# Fitting a nanobody to a DUF4139 protein

How does a binder grip a surface where greasy side chains lie among charged ones? Covering hydrocarbon is favourable, but covering a charge means stripping away its water. That is the problem posed by the strands and loops of this site on a DUF4139 domain-containing protein from a Candidatus Bathyarchaeota archaeon.

The target sequence: MYRLVYPAVVPVLYQFKVREGARRITVACSWEGMGNVTFKIISPERSFSEKDFQLKERTEIHVKDGVSSYHGFKEASLEIKPPVKGENWTLELEISNIIEYRLSIEVS

The starting nanobody: QVQLQESGGGLVQPGGSLRLSCAASGTSSNLILLGWYRQAPGKERELVASINVFGNAYYAESVEGRFTISRDNVKNTLYLQMNSLKPEDTAMYYCRDIATDSWGQGTQVTVSS

The two are predicted to dock like this:
Amino acid sequence: MYRLVYPAVVPVLYQFKVREGARRITVACSWEGMGNVTFKIISPERSFSEKDFQLKERTEIHVKDGVSSYHGFKEASLEIKPPVKGENWTLELEISNIIEYRLSIEVS
Amino acid sequence: QVQLQESGGGLVQPGGSLRLSCAASGTSSNLILLGWYRQAPGKERELVASINVFGNAYYAESVEGRFTISRDNVKNTLYLQMNSLKPEDTAMYYCRDIATDSWGQGTQVTVSS
């Protein structure tokens, strides 16, 4: 489900499961609009911010029939250092000035 | 900045119970993840239990089954019910907003006959 977000004031939270033997978390978000997306991952014991991630980002402008559309993409990879306990983790997605987004969370 | 104040510590006999409280006040924090930590003499501070805004709790192995963490999101208060207390549970107990790394001042729990 995609969600329309205007000047975001309140973060969007997603719960996800992390098994004890997990080695990596990858979060990817693609969106439409000129805004931005910022990731924070919260384990049962600590928080991780973008300084802790390996990030890939891209923005693109698509023009069709004189109409511009703006698209963004961000992927964050977090290496998990064992031992990691607690299966209930939270993604905090800080969103500003976007129309809609698609989010994936992969635990491997 | 969130301000955290613990209460409910004290002296209790082995096998007894205590309930700790932590009141959160101050600026509008989301309180995404709240936790109780403890530090015994000569030991490092350790996580005892945490509970996220959704009500999912995590417990250290040493306290699972004996301690229960809970939160009241209307009162912005965090609780720790401690049952079947052992001398090994003696420590200074701290409340923490883990997502923002904010700490309370601590409350002493002493389990002794």

None of these binders has been made or assayed; all structures and outcomes are computed. Numbering runs sequentially along each chain, without an antibody scheme, and every substitution is in the binder.

At the start, binder CDR1 lies against target Leu13, Ile42, Pro44 and Glu92. CDR2 stretches from target Leu13 and Gln15 to Pro44, Lys85 and Asn88, while CDR3 meets target Arg46 and Ser47.

## CDR1 and CDR2 across the target's strands

How should p.Leu33Ile + p.Asn56Ser rank against the starting design? Above it, by prediction. In CDR1, Ile33 keeps leucine's contacts with target Ile42 and Pro44. In CDR2, Ser56 retains the hydrogen bond to target Gln15 and adds one to Asn88. Binder Asn52 and Arg96 also gain bonds, to target Gln15 and the Glu45 backbone respectively. The smaller serine may allow closer seating, though neither substitution is isolated. Both are carried forward.

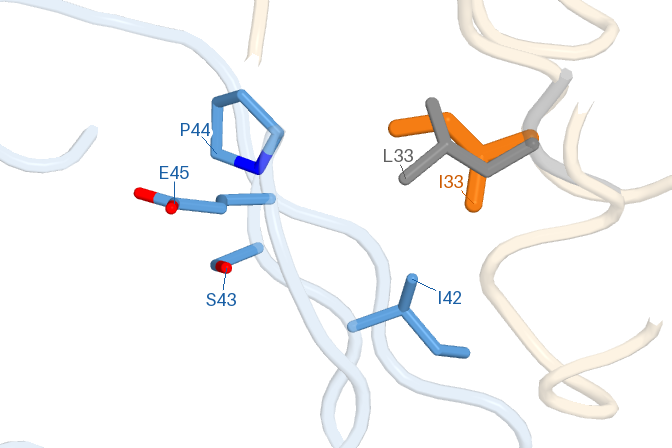
The p.Leu33Ile substitution beside target Ile42, Pro44 and Glu45, with the old side chain gray, the new one orange and target residues blue. These views use one predicted model apiece and draw its polar contacts as dashes; the text counts only contacts that most of the models share.

True or false: p.Ile33Met + p.Phe54Tyr + p.Tyr59Phe would outperform the best design so far. False; the two are predicted to roughly tie. Met33 still covers target Ile42 and Pro44, but Tyr54 keeps only Gln15, losing Leu13, and Phe59 gives up a faint contact with Lys85. Binder Ser56 loses its bond to target Gln15, while CDR3 gains backbone bonds to Lys40 and Ser47. Gains and losses may cancel, and nothing is kept.

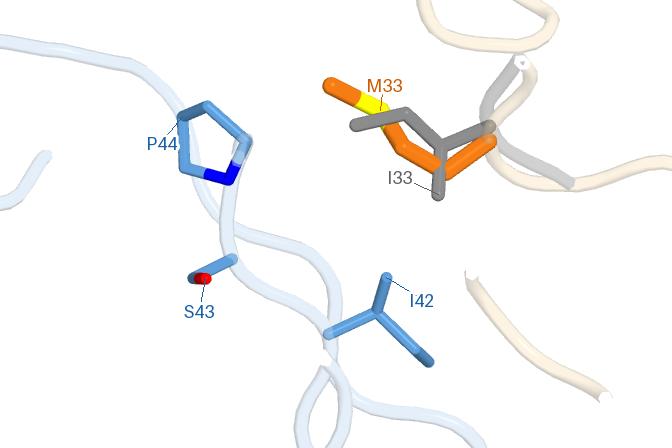
The p.Ile33Met substitution beside target Ile42, Ser43 and Pro44.

True or false: p.Ile32Leu + p.Ser56Gln binds less tightly than the best design so far. True, much less tightly in the prediction. Binder Ile32 nestles among target Leu13, Ile42, Thr90 and Glu92, but the variant cannot be placed reliably. Leucine branches further from the backbone and glutamine outreaches serine, so either could spoil a close fit.

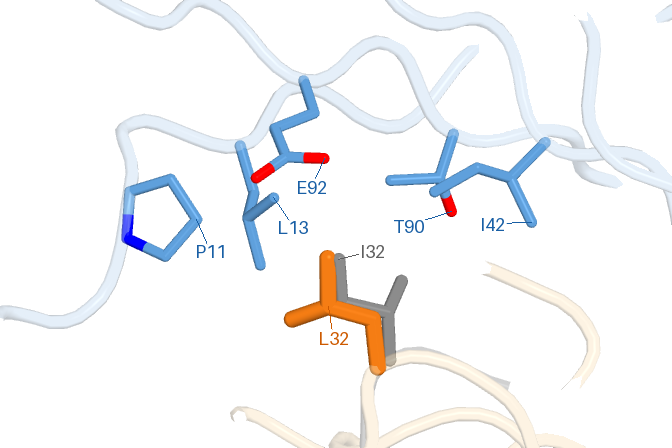
The p.Ile32Leu substitution among target Leu13, Ile42, Thr90 and Glu92.

## Around the target's Pro44 loop

Is p.Ser50Asp + p.Tyr58Ser + p.Tyr59Arg harmful or helpful? Very harmful, the modelling suggests, and no dependable complex emerges. In CDR2, Ser50 donates a hydrogen bond to the backbone of target Pro44, which charged aspartate cannot do. Ser58 also lacks the ring that lay against target Pro44 and Lys85, and Arg59 could repel that lysine. The pair from the first round remains the only change retained.

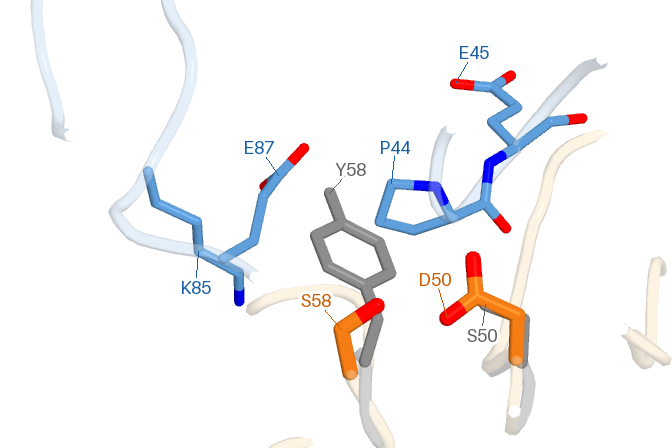
The p.Tyr58Ser and p.Ser50Asp substitutions overlaid on the earlier pose, near target Pro44, Glu45 and Lys85.

Does p.Asn52Asp + p.Phe54Ile + p.Tyr58Trp weaken binding? Yes, it is predicted to do so sharply, leaving the binder's position uncertain. Asp52 removes the amide that bonded to target Gln15, Ile54 removes the flat ring over Leu13 and Gln15, and Trp58 needs more room beside Pro44. Any of these could be responsible, and all are dropped.

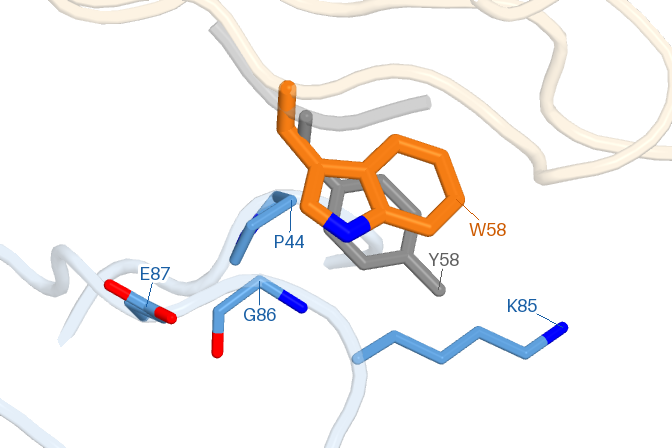
The p.Tyr58Trp substitution near target Pro44, Lys85 and Glu87.

## The patch around target Leu13 and Ile42

What does p.Asn30Arg + p.Ile32Arg + p.Ser50Asn do to the bound state? It greatly destabilises the computed complex, so no new contacts can be trusted. Binder Asn30 only grazes target Pro11 and Glu92. That glutamate might seem to invite arginine, but Arg32 would put a long, charged group beside Leu13 and Ile42. Asn50 may also crowd target Pro44.

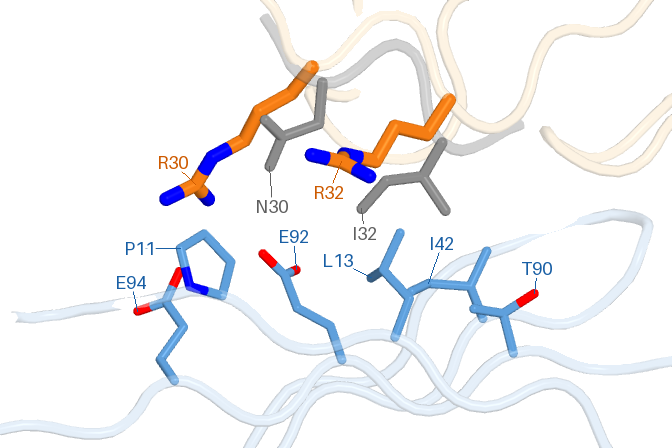
The p.Ile32Arg and p.Asn30Arg substitutions overlaid on the earlier pose, near target Pro11, Leu13, Ile42 and Glu92.

Where should p.Ile32Met + p.Phe54Tyr + p.Ser56Lys rank against the best design so far? Far below it, by prediction, with no settled binding mode. Tyr54 appeared in the earlier tie, so suspicion falls on the others. Flexible methionine may fill the space between target Leu13 and Ile42 poorly, and lysine may overshoot Gln15 and Asn88.

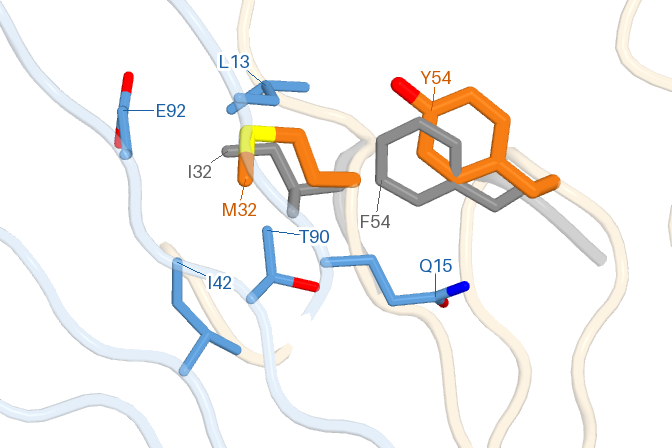
The p.Ile32Met and p.Phe54Tyr substitutions overlaid on the earlier pose, near target Leu13, Gln15 and Ile42.

## From target Lys40 to Ser47

True or false: p.Ser29Ala + p.Ile33Gln + p.Ile98Val would outperform the best design so far. True, according to the prediction. Gln33 adds target Ser43 to the contacts with Ile42 and Pro44. In CDR3, Val98 keeps target Glu45 and Arg46 and gains Ile42, while binder Ser50 now also rests against Pro44. Position 29 has no lasting contact before or after. A neutral amide and a smaller branched side chain may together follow this loop more closely. All three are carried forward.

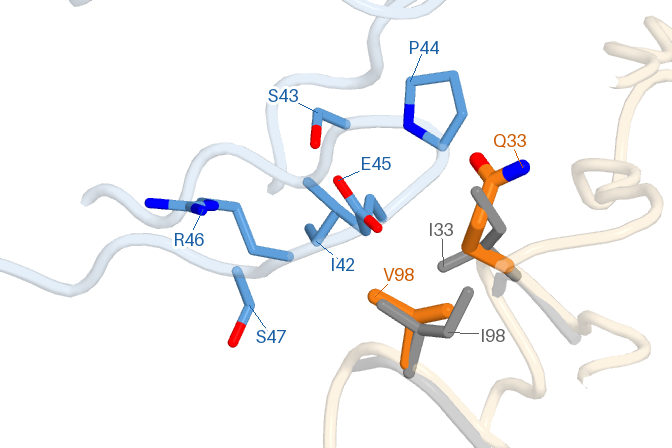
The p.Ile98Val and p.Ile33Gln substitutions along target Ile42 to Ser47.

True or false: p.Ser50Ala + p.Phe54Asp + p.Tyr58Phe binds less tightly than the best design so far. True; predicted binding is far weaker and the placement unreliable. Ala50 lacks the hydroxyl that bonded to target Pro44, and Phe58 loses a hydroxyl near Lys85. Asp54 swaps a ring for a charge beside greasy target Leu13. The individual costs cannot be separated.

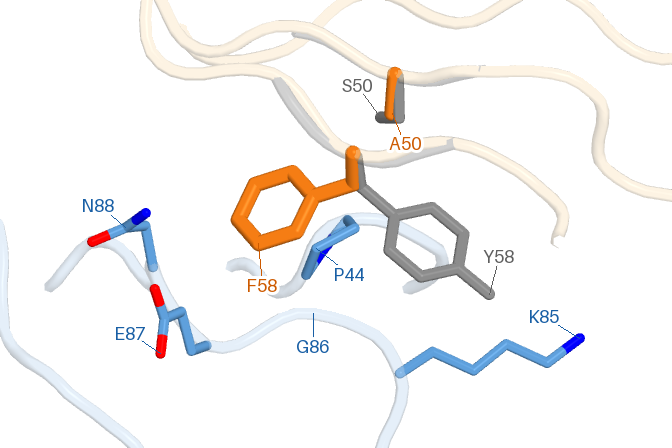
The p.Tyr58Phe and p.Ser50Ala substitutions overlaid on the earlier pose, near target Pro44, Lys85 and Gly86.

Is p.Ser28Leu + p.Asn30Thr + p.Ala99Lys harmful or helpful? Helpful, the modelling suggests. Ala99 offered a backbone bond to target Ser47; Lys99 instead lies along target Lys40 and forms a salt bridge with Glu92. Thr30 gives up asparagine's bond to that glutamate and just brushes Leu13, while position 28 still makes no stable contact. In the framework, binder Glu64 gains a salt bridge with target Lys85, and Tyr37 loses its bond to the Glu45 backbone. The charge pairs plausibly outweigh the losses, and all three substitutions are kept.

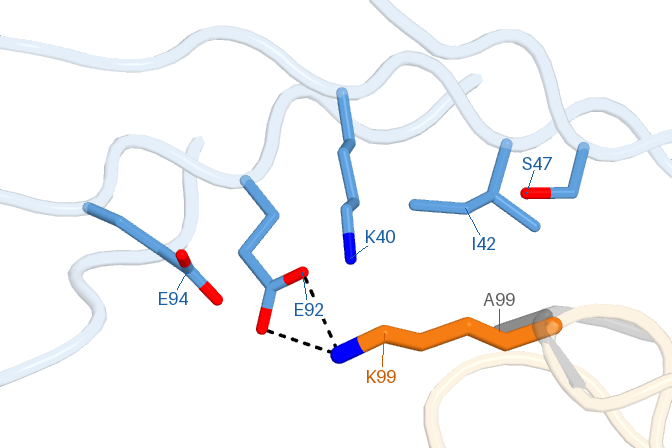
The p.Ala99Lys substitution near target Lys40, Ser47 and Glu92.

Does p.Gln33Glu + p.Lys99Ala weaken binding? Yes, severely in the prediction, and no credible arrangement remains. Ala99 forfeits the salt bridge to target Glu92, but earlier designs managed without it. That points towards Glu33, which would press a negative charge against target Ile42 and Pro44, not far from Glu45.

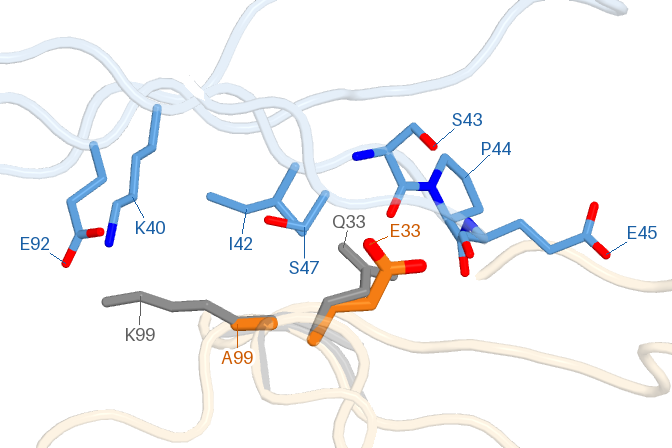
The p.Gln33Glu and p.Lys99Ala substitutions overlaid on the earlier pose, near target Lys40, Ile42, Pro44 and Glu92.

## CDR2 and its neighbours

How does p.Ile32Phe + p.Val53Asp + p.Ser56Arg affect the bound state? It is predicted to destabilise it greatly, leaving the geometry unresolved. Phe32 may be too bulky between target Leu13 and Ile42, as may Arg56 where serine bonds to Asn88. Asp53 adds a charge where valine skims target Leu13.

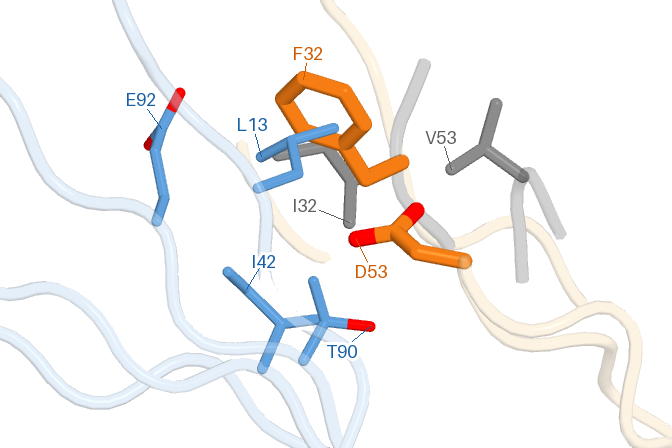
The p.Ile32Phe and p.Val53Asp substitutions overlaid on the earlier pose, near target Leu13, Ile42 and Thr90.

How should p.Gln33Glu + p.Val53Met + p.Tyr59Met rank against the best design so far? Far below it, by prediction, without a trustworthy placement. Met53 lengthens a side chain at the edge of target Leu13. Tyr59 now bonds to target Lys85 through its backbone, which methionine could in principle preserve. Glu33 is again a suspect, this time with binder Lys99 intact, though it is never tried alone.

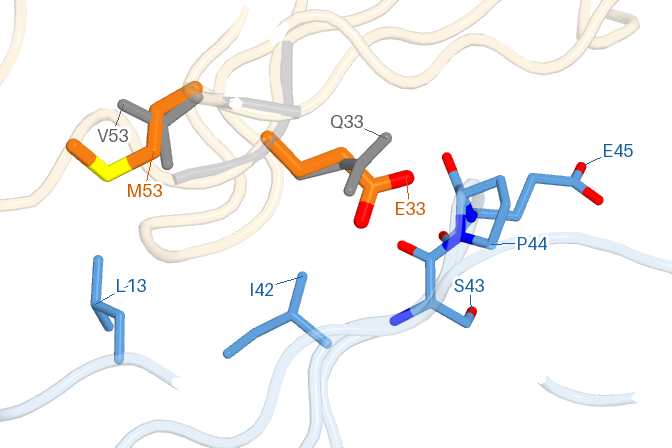
The p.Gln33Glu and p.Val53Met substitutions overlaid on the earlier pose, near target Leu13, Ile42 and Pro44.

True or false: p.Ser50Met + p.Asn52Tyr + p.Tyr59Asp would outperform the best design so far. False; it is expected to underperform badly, and its docking is uncertain. Small polar residues that bond to target Pro44 and Gln15 become bulky ones, probably obstructing close approach. Any attraction between Asp59 and target Lys85 appears insufficient.

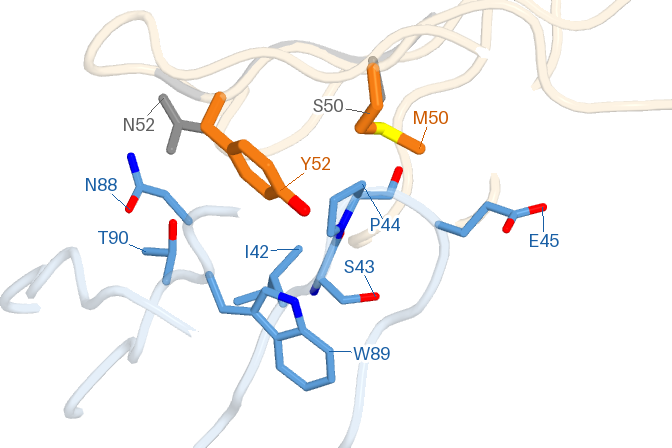
The p.Asn52Tyr and p.Ser50Met substitutions overlaid on the earlier pose, near target Ile42, Pro44 and Asn88.

## Both flanks of the Pro44 loop

True or false: p.Gln33Ile + p.Val98Asn + p.Lys99His binds less tightly than the best design so far. True, far less tightly by prediction. Ile33 loses target Ser43. Asn98 trades contacts with target Ile42, Glu45 and Arg46 for a bond to the Pro44 backbone. His99 touches target Ile42 and hydrogen-bonds to Glu92, but the salt bridge goes. Binder Tyr37 and Ser56 regain bonds to target Glu45 and Gln15. Added hydrogen bonds apparently fail to repay the lost packing and charge pairing.

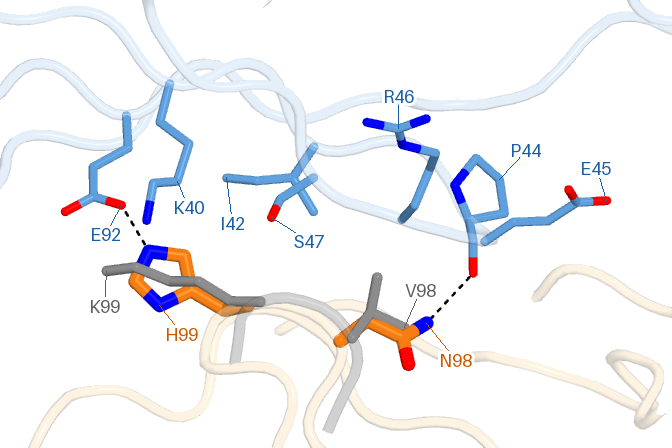
The p.Val98Asn and p.Lys99His substitutions near target Lys40, Ile42, Pro44 and Glu92.

Is p.Ser50Arg + p.Val53Thr + p.Tyr58Ile harmful or helpful? Strongly harmful in the model, which finds no convincing complex. Arginine probably cannot fit where serine meets target Pro44, and Ile58 lacks the ring spanning Pro44, Lys85 and Glu87. Thr53, near target Leu13, is the mildest change chemically, but its own effect is unknown.

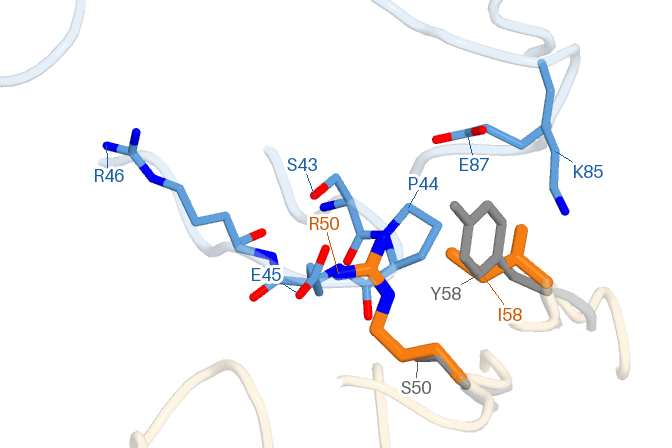
The p.Tyr58Ile and p.Ser50Arg substitutions overlaid on the earlier pose, near target Pro44, Lys85 and Glu87.

## What the site asks of a binder

The best design overall comes from round ten and carries p.Ser28Leu + p.Ser29Ala + p.Asn30Thr + p.Leu33Gln + p.Asn56Ser + p.Ile98Val + p.Ala99Lys. It is predicted to bind far better than the start, with a confidently modelled interface.

Its sequence: QVQLQESGGGLVQPGGSLRLSCAASGTLATLIQLGWYRQAPGKERELVASINVFGSAYYAESVEGRFTISRDNVKNTLYLQMNSLKPEDTAMYYCRDVKTDSWGQGTQVTVSS

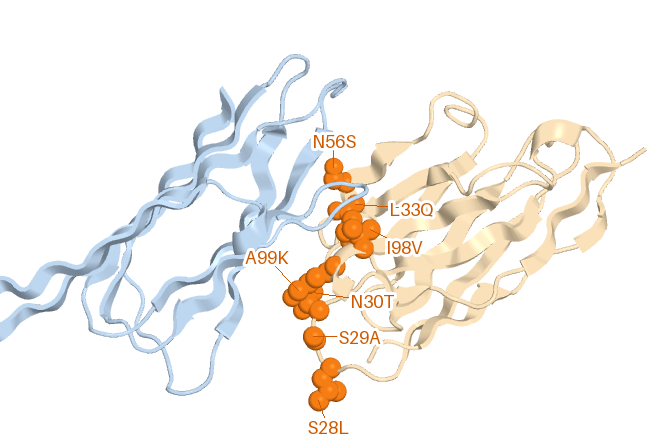
The final complex, with the target pale blue, the binder pale orange and side chains that differ from the start as orange spheres.

The predictions favour compact, branched hydrocarbon at binder Ile32 and Val98, both against target Ile42, and an uncharged residue at 33, here glutamine. They favour rings at binder Phe54, over target Leu13 and Gln15, and at Tyr58, against Pro44. Small polar side chains suit binder Ser50, Asn52 and Ser56, which bond to the target's Pro44 backbone, Gln15 and Asn88 respectively.

Charges appear welcome where they have partners: binder Lys99 with target Glu92, and binder Glu64 with target Lys85. Binder Leu47 and Arg96 also hold target Glu45.

The predictions argue against reshaping binder Ile32, adding bulk at 50 or 56, replacing Tyr58, and putting acids at 33 or 54. Because the substitutions always came in groups, each preference remains an inference.